# A nanobody against a Petrotoga MarR family regulator

The surface covered on this MarR family transcriptional regulator from Petrotoga joins a helix near the start of the chain to a strand and tail at its end, with loops in between. It presents a mixture of charged, polar and hydrophobic side chains to the binder, a 122-residue nanobody.

Target sequence: MKIYYRRTLLIKQNIERITQRYGRNRTYVLFGKDKEMKEIIEGILKELRVKYITENDIEKIESTNVVLYWNVEDKEKLEGLKCEFLMGS

Starting nanobody: QVQLVESGGGSVQAGGSLRLSCAASGSTSNIHLTGWYRQAPGKQRELVAAIYDDGYTVYADFVKGRFTISRDNAKNTVYLQMNSLKPEDTAVYYCKADASEDPDSVQLYPYWGQGTQVTVSS

Structure prediction before any mutation:
Amino acid sequence: MKIYYRRTLLIKQNIERITQRYGRNRTYVLFGKDKEMKEIIEGILKELRVKYITENDIEKIESTNVVLYWNVEDKEKLEGLKCEFLMGS
Amino acid sequence: QVQLVESGGGSVQAGGSLRLSCAASGSTSNIHLTGWYRQAPGKQRELVAAIYDDGYTVYADFVKGRFTISRDNAKNTVYLQMNSLKPEDTAVYYCKADASEDPDSVQLYPYWGQGTQVTVSS
Repeated sequence: MKIYYRRTLLIKQNIERITQRYGRNRTYVLFGKDKEMKEIIEGILKELRVKYITENDIEKIESTNVVLYWNVEDKEKLEGLKCEFLMGS
Repeated sequence: QVQLVESGGGSVQAGGSLRLSCAASGSTSNIHLTGWYRQAPGKQRELVAAIYDDGYTVYADFVKGRFTISRDNAKNTVYLQMNSLKPEDTAVYYCKADASEDPDSVQLYPYWGQGTQVTVSS
């Protein structure tokens, strides 16, 4: 409980900063491994009423999207896209 | 309050290895996230790797499996094992801890070490 609460709070603060920077009226794309982390991010985005999708096919990501990523293997394929690394504070 | 002391920096040739240490003292039980950042001359400070108090780790994409962050709770020390070093890894490496004032507080404050120089020559 305490550990999940703290990581969730840190990620939420990071996501709030990112959505203030790019705007809430965009589609955010979740790109990363780890079901547990993905569920945390989804919960935060739902709470903030931010539209998101999960997309693993890089070719389907649009230039108007903002990609939220964590622990990826092929980040170089995101070159040219608006990408933000999710960590915490 | 939390104090951080980095060590383990130095000069190595490309392909070499270094292990950085970040020893924490003070209210260390209040640390919830510890990370390594680096800054090369004329560049912005950038995240390298971080570890949460629950053990979850994150890495910047440029690490590409070359670095490993770990923690020794008995020593209150976070390590960055750096393998296959490249000249572009040359930078001052900083340890950062995000800590609360007490176990029940949600407010987090950043604490930084003074940095340790890593120089990788070709």

All structures and binding effects here are computed, not measured. Numbering runs sequentially along each chain rather than by an antibody scheme. Every substitution is in the binder and is made on the reference, the best design so far.

## Design 1

With A50P, V106P and L108V, the design is predicted to bind worse than the start. In the reference, CDR2 Ala50 rests on target Met87, while CDR3 Val106 and Leu108 cover target Leu9 and Leu10. The variant has no reliable pose. Two prolines at once may restrict the backbone too much, but no single cause can be identified.

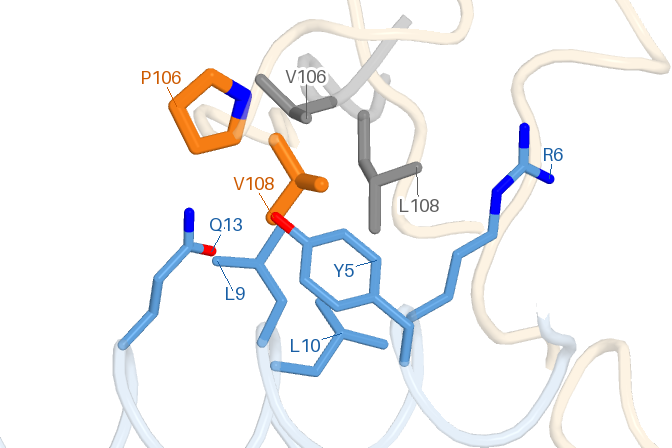
V106P and L108V near target Arg6, Leu9, Leu10 and Gln13, with old side chains gray, new ones orange and target residues blue. The close-ups each come from a single predicted structure, whose polar contacts are dashed; the text counts only contacts that most of the models share.

## Design 2

L33G, Y52R and Y59N together underperform in silico. CDR1 Leu33 originally contacts target Met87. CDR2 Tyr52 lies against target Arg7 and Leu10 and hydrogen-bonds to the Met87 backbone, while binder Tyr59 bonds through its backbone to target Asn71. No dependable pose emerges, possibly because glycine removes hydrophobic surface and arginine brings positive charge beside Arg7.

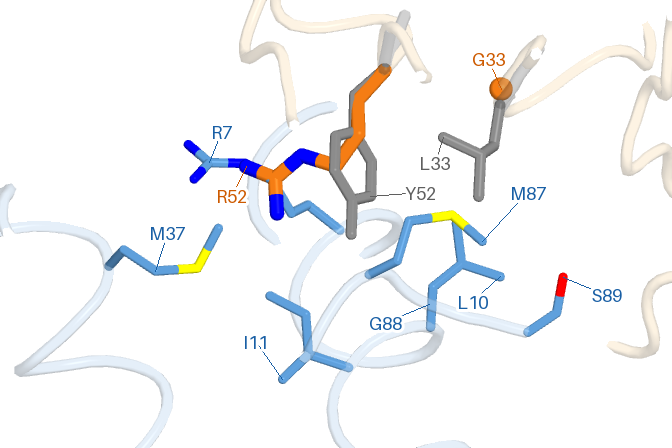
Y52R and L33G, overlaid on the reference pose, near target Arg7, Leu10 and Met87.

## Design 3

Y52G, Y56I and D102G make the modelled interaction weaker. Both CDR2 tyrosines go, including Tyr56, which lies against target Arg7, Asp34 and Met37 and hydrogen-bonds to Asp34 and Asn71. CDR3 Asp102 only grazes target Arg6, so the lost rings are the likelier reason that the complex cannot be placed with confidence.

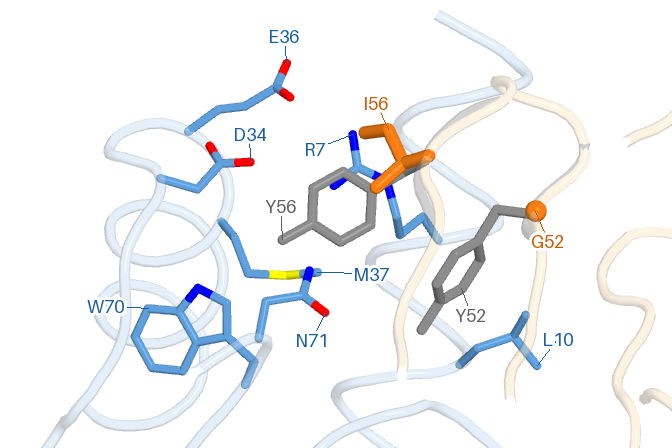
Y56I and Y52G, overlaid on the reference pose, near target Arg7, Leu10, Asp34 and Met37.

## Design 4

The design carrying V58M, D98T and V106P outperforms the reference in silico. In CDR2, Val58 contacts only target Phe85, whereas the longer, flexible Met58 also reaches Trp70, Asn71 and Met87. In CDR3, Thr98 hydrogen-bonds to the backbone of target Ser89, a residue Asp98 also bonds to, and Pro106 replaces valine's contact with target Leu9 by a backbone hydrogen bond to Gln13.

Elsewhere, binder Ser29 gains a backbone hydrogen bond to target Arg6, Asp53 forms a salt bridge with that arginine, and His32 meets target Leu10. Fuller coverage around Phe85 is a plausible benefit, though the substitutions are not tested separately. All three carry forward.

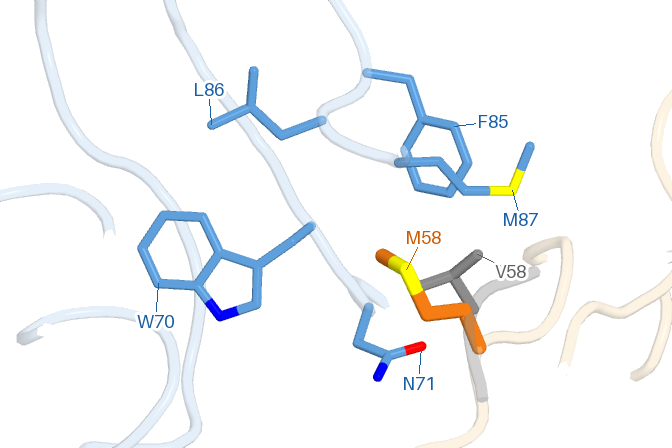
V58M beside target Trp70, Asn71, Phe85 and Met87.

## Design 5

D53S, Y56E and M58V give what is expected to be a much weaker binder. Serine cannot keep Asp53's salt bridge to target Arg6, and valine shortens the reach of Met58. Glutamate replaces Tyr56 with a negative charge near target Asp34, which probably adds repulsion. The pose is unresolved.

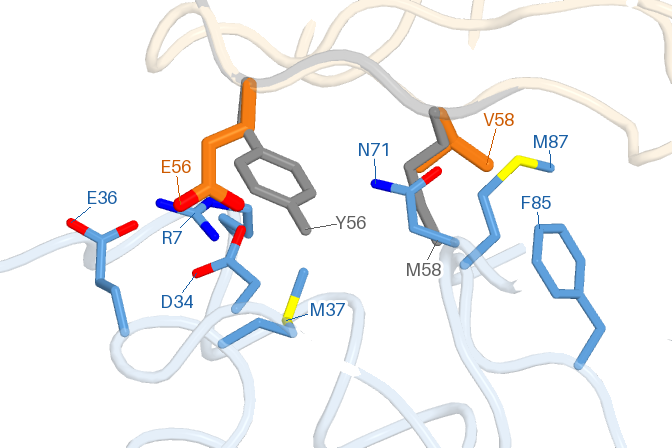
Y56E and M58V, overlaid on the reference pose, near target Arg7, Asp34, Phe85 and Met87.

## Design 6

L108V alone is predicted to bind better. The smaller CDR3 side chain still sits against target Leu10, and framework Asp61 gains a hydrogen bond to the backbone of target Asp74. Valine may let the binder settle more comfortably, although the unchanged local contact does not explain the gain. This design becomes the reference.

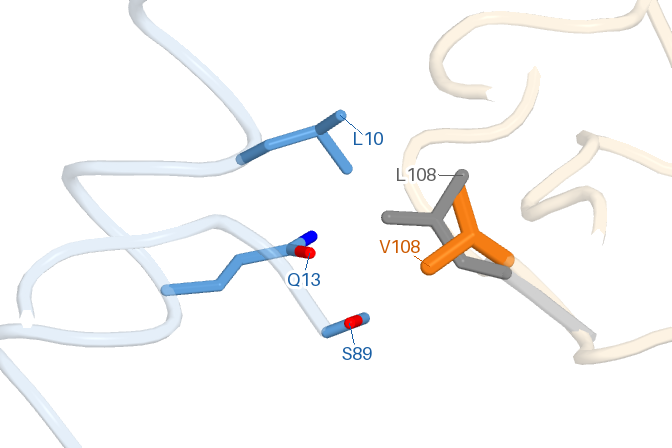
L108V near target Leu10, Gln13 and Ser89.

## Design 7

Y52R, D53H and D54E prove far inferior by the score. In the reference, these CDR2 neighbours contact target Arg7 and Leu10 (Tyr52), Arg6 (Asp53), and Tyr4 (Asp54, which also forms a salt bridge with Arg7). The variant finds no convincing pose. Glutamate keeps its charge, but the other two substitutions make the loop more positive, which likely suits an arginine-bearing helix poorly.

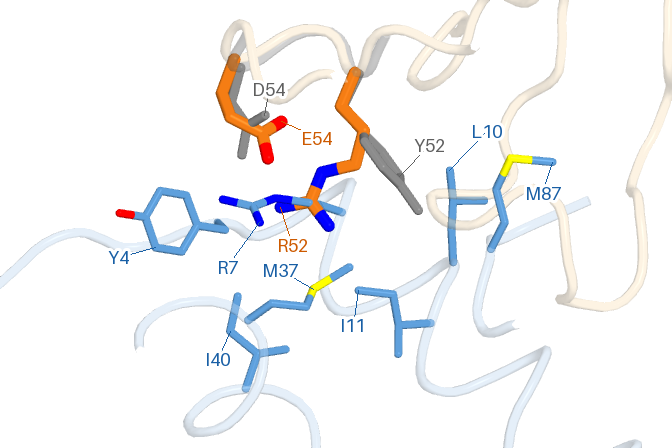
Y52R and D54E, overlaid on the reference pose, near target Tyr4, Arg7 and Leu10.

## Design 8

With S29Q, Y52V and Y59K, the modelled interaction gets much weaker, and the placement becomes uncertain. CDR1 Ser29 has no stable contact in this reference, and Tyr59 bonds to target Asn71 through backbone atoms that lysine shares. Suspicion therefore falls on Val52, which is hydrophobic but probably too short to span target Arg7 and Leu10.

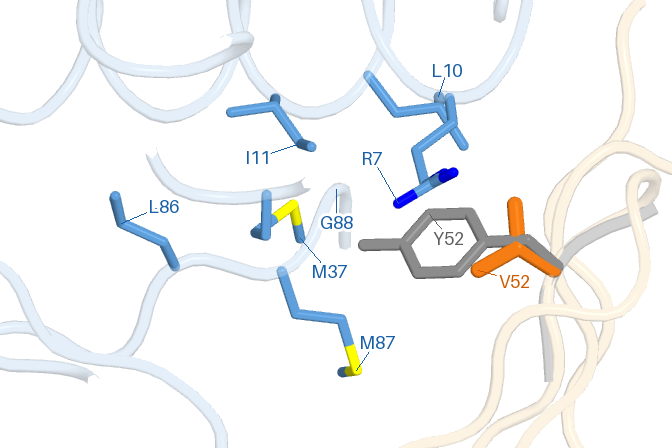
Y52V, overlaid on the reference pose, near target Arg7, Leu10 and Met87.

## Design 9

S29D, Y52R and Y56H underperform by a wide margin in silico. Position 29 has no lasting contact to give up, but both tyrosines flanking target Arg7 are replaced. Histidine keeps a ring at 56, yet may be too short to reach target Asp34 and Asn71 as tyrosine does. No trustworthy pose is available to check this.

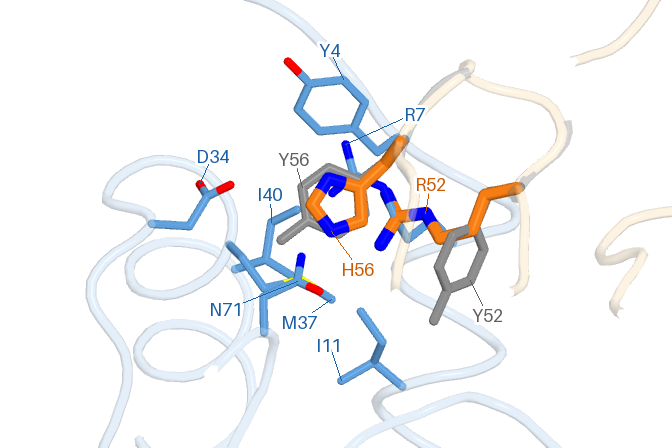
Y52R and Y56H, overlaid on the reference pose, near target Arg7, Asp34, Met37 and Asn71.

## Design 10

Combining Y56D, T98L and V108L is predicted to worsen binding. The nanobody adopts a different pose, with Asp56 leaving the tyrosine's site by target Asp34 to pair with target Arg26. Leu98 meets target Thr27 and Ile53, where Thr98 only brushes Leu10 and Ser89. Position 108 moves from target Leu10 to target Lys51, Tyr52 and Ile53, with a backbone hydrogen bond to that tyrosine. These contacts apparently do not make up for the original interface.

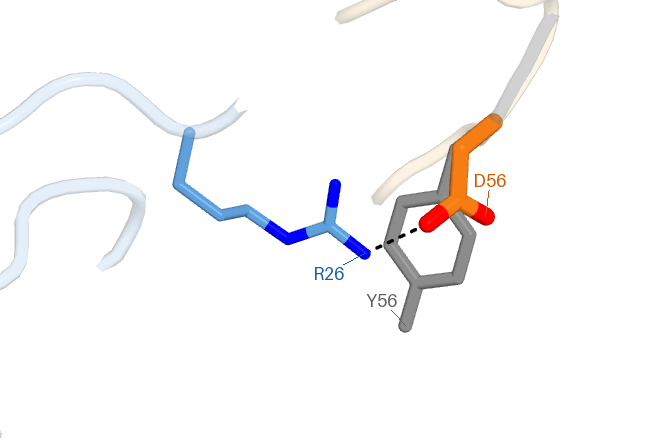
Y56D with target Arg26, the old binder overlaid on the new pose.

## Design 11

A50P, Y59K and D104G yield a design expected to be a stronger binder. Ala50 barely reaches target Met87 in the reference, while the proline ring fits against both Phe85 and Met87. Lys59 keeps the backbone hydrogen bond to target Asn71, and CDR3 position 104 has no steady contact before or after.

Binder Tyr56 gains target Met87, Ala60 gains Glu73, and Thr98 recovers its bond to the Ser89 backbone. Binder Leu33 and Leu47 lose Met87, and Met58 loses Trp70. Pro50 may fill the hydrophobic patch better, but its effect is not isolated. Its different showing in design 1 suggests that the surrounding sequence matters. All three substitutions enter the reference.

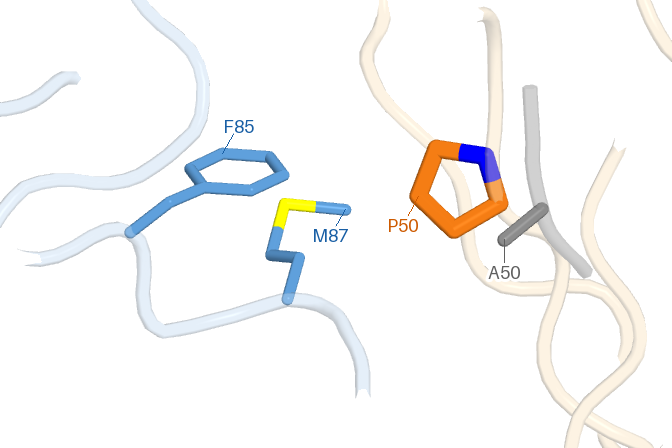
A50P beside target Phe85 and Met87.

## Design 12

Y56F on its own is predicted to bind far worse. Tyr56 lies against target Arg7, Asp34, Met37 and Met87 and hydrogen-bonds to Asp34. Phenylalanine lacks only the hydroxyl, yet no reliable pose remains. That hydrogen bond therefore appears to be an anchor, which fits the results for isoleucine, glutamate, histidine and aspartate here.

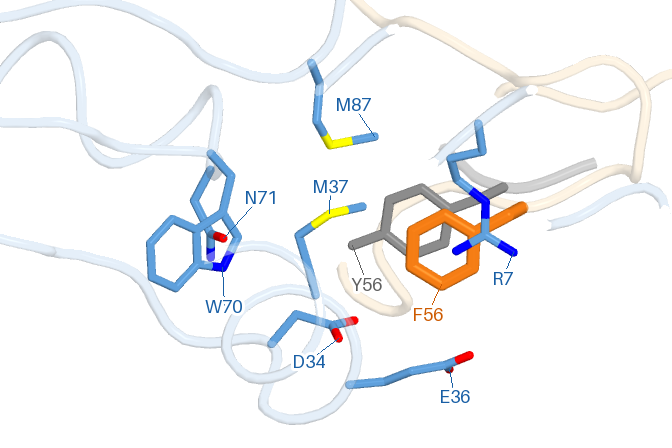
Y56F near target Arg7, Asp34, Met37 and Met87.

## Design 13

The set Y52W, D53Q and M58H strongly underperforms in silico, without a well-defined pose. Tryptophan may be too bulky for Tyr52's place among target Arg7, Leu10 and Met87. Glutamine removes the charge that pairs with target Arg6, and histidine is more polar and rigid than the methionine covering target Asn71, Phe85 and Met87. Any of these could contribute.

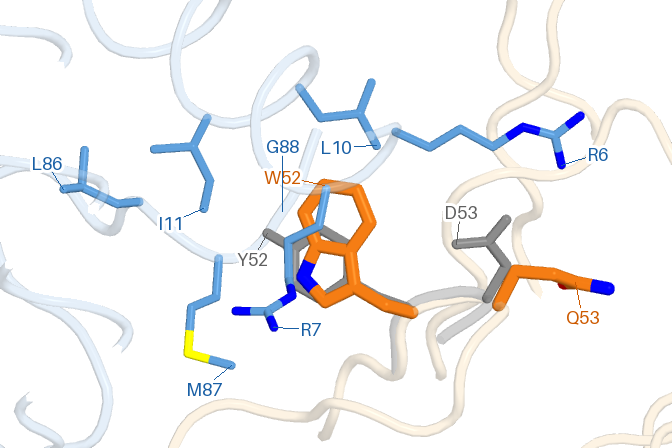
Y52W and D53Q, overlaid on the reference pose, near target Arg6, Arg7, Leu10 and Met87.

## Design 14

After N30D, M58F and G104V, the modelled interaction is much weaker. CDR1 position 30 still only skims target Arg6, and Val104 adds a marginal touch on Leu9. Phe58 keeps target Phe85 and Met87 but trades Asn71 for Trp70.

Binder Tyr52 gains a hydrogen bond to the target Met87 backbone, but Leu33 loses target Leu10 and Gly88, and Pro50 loses Phe85. The rigid ring at 58 may displace its neighbours, though the other substitutions could share responsibility.

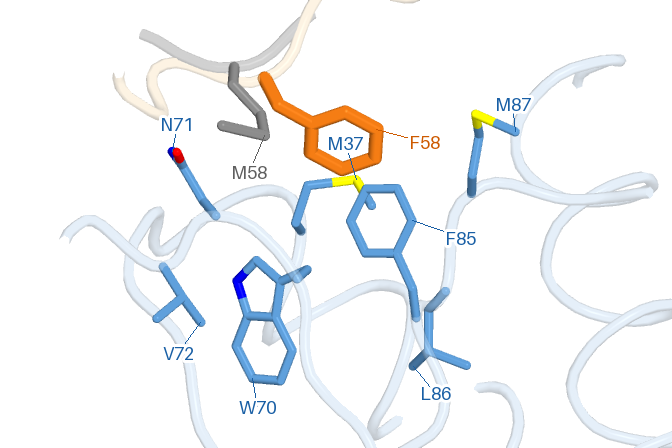
M58F beside target Trp70, Asn71, Phe85 and Met87.

## Design 15

The single substitution L33S is expected to make a far weaker binder. Leu33 nestles against target Leu10 and Gly88, whereas the small, polar serine hardly reaches Leu10 and Ser89. Binder Pro50 also loses target Phe85 and Met87, and Tyr56 no longer lies against Asp34.

New hydrogen bonds from binder Tyr37 to target Ser89 and from Tyr52 to the Met87 backbone do not compensate, nor does contact between Met58 and target Trp70. Leucine's bulk seems to support packing well beyond its own site.

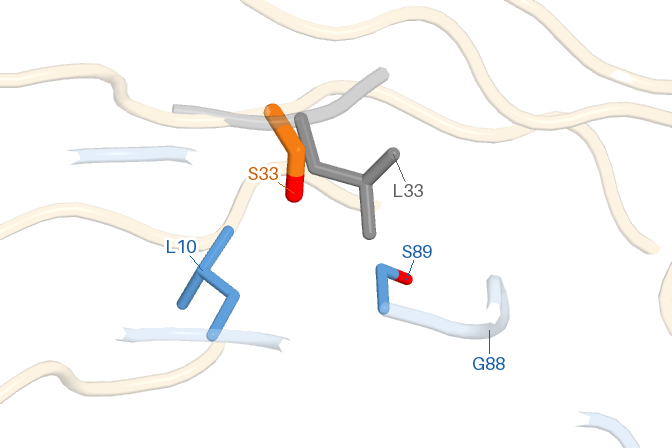
L33S near target Leu10, Gly88 and Ser89.

## Design 16

Y56D, M58V and K59Y are markedly inferior by the score, and the pose is indeterminate. Two substitutions restore starting residues: valine offers less surface to target Phe85 and Met87, while tyrosine could keep the backbone bond to Asn71. Asp56 is the likeliest problem, as it replaces the hydrogen-bond donor to target Asp34 with a like charge.

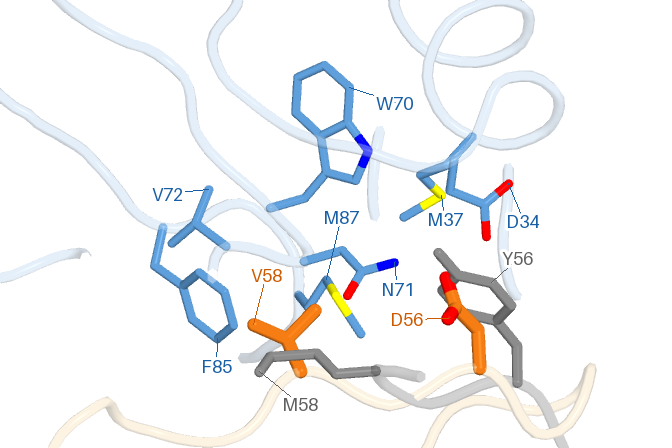
Y56D and M58V, overlaid on the reference pose, near target Asp34, Asn71, Phe85 and Met87.

## Design 17

With D53G, G104P and S105R, the nanobody is predicted to bind much worse. Gly53 cannot form the salt bridge to target Arg6. In CDR3, Gly104 has no stable contact and Ser105 only grazes target Leu9, but proline stiffens the loop and arginine adds positive charge near a basic helix. Without a credible pose, these explanations remain tentative.

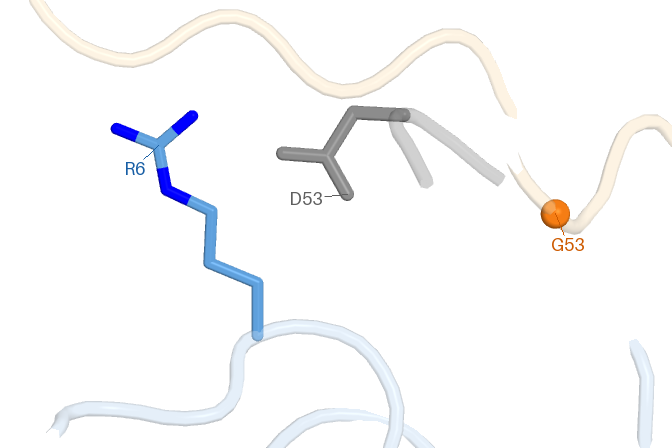
D53G, overlaid on the reference pose, beside target Arg6.

## Design 18

I31W, D53L and D54L greatly weaken the modelled interaction. The leucines remove both salt bridges, from Asp53 to target Arg6 and from Asp54 to Arg7, and tryptophan adds bulk where CDR1 Ile31 scarcely meets Arg6. No secure pose results, consistent with these arginines preferring acidic partners.

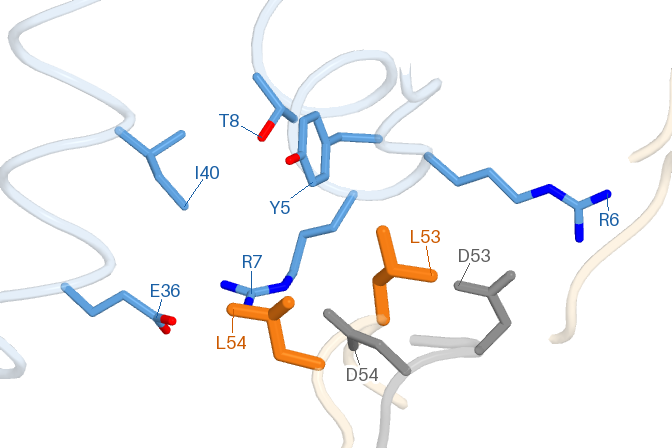
D53L and D54L, overlaid on the reference pose, near target Arg6 and Arg7.

## What this target wants from a binder

Design 11 is the best overall and is predicted to bind far better than the start. It carries A50P, V58M, Y59K, D98T, D104G, V106P and L108V.

Final nanobody: QVQLVESGGGSVQAGGSLRLSCAASGSTSNIHLTGWYRQAPGKQRELVAPIYDDGYTMKADFVKGRFTISRDNAKNTVYLQMNSLKPEDTAVYYCKATASEDPGSPQVYPYWGQGTQVTVSS

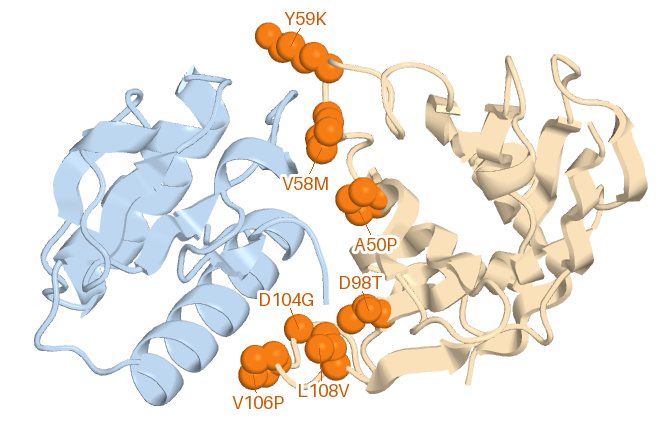
The final complex, with the target pale blue, the binder pale orange and side chains that differ from the start as orange spheres.

The predictions favor an interface centred on CDR2, with tyrosine at 56 to hydrogen-bond to target Asp34 and leucine at CDR1 position 33 against target Leu10 and Gly88. Valine is preferred to leucine at 108, also against Leu10. Single substitutions support these three choices.

Combined substitutions suggest keeping Tyr52 against target Arg7, Leu10 and Met87, and aspartates at 53 and 54 opposite target Arg6 and Arg7. The target's Phe85 and Met87 patch appears to suit compact Pro50 and flexible Met58. At the edges, Thr98 bonds to target Ser89, and the backbones of Lys59 and Pro106 bond to target Asn71 and Gln13.

The modelled results argue against removing the Tyr56 hydroxyl, placing an acid beside target Asp34, or making position 33 small and polar. More tentatively, they discourage replacing Tyr52, neutralizing the CDR2 aspartates, adding positive charge near the target's arginines, or putting a rigid ring at 58.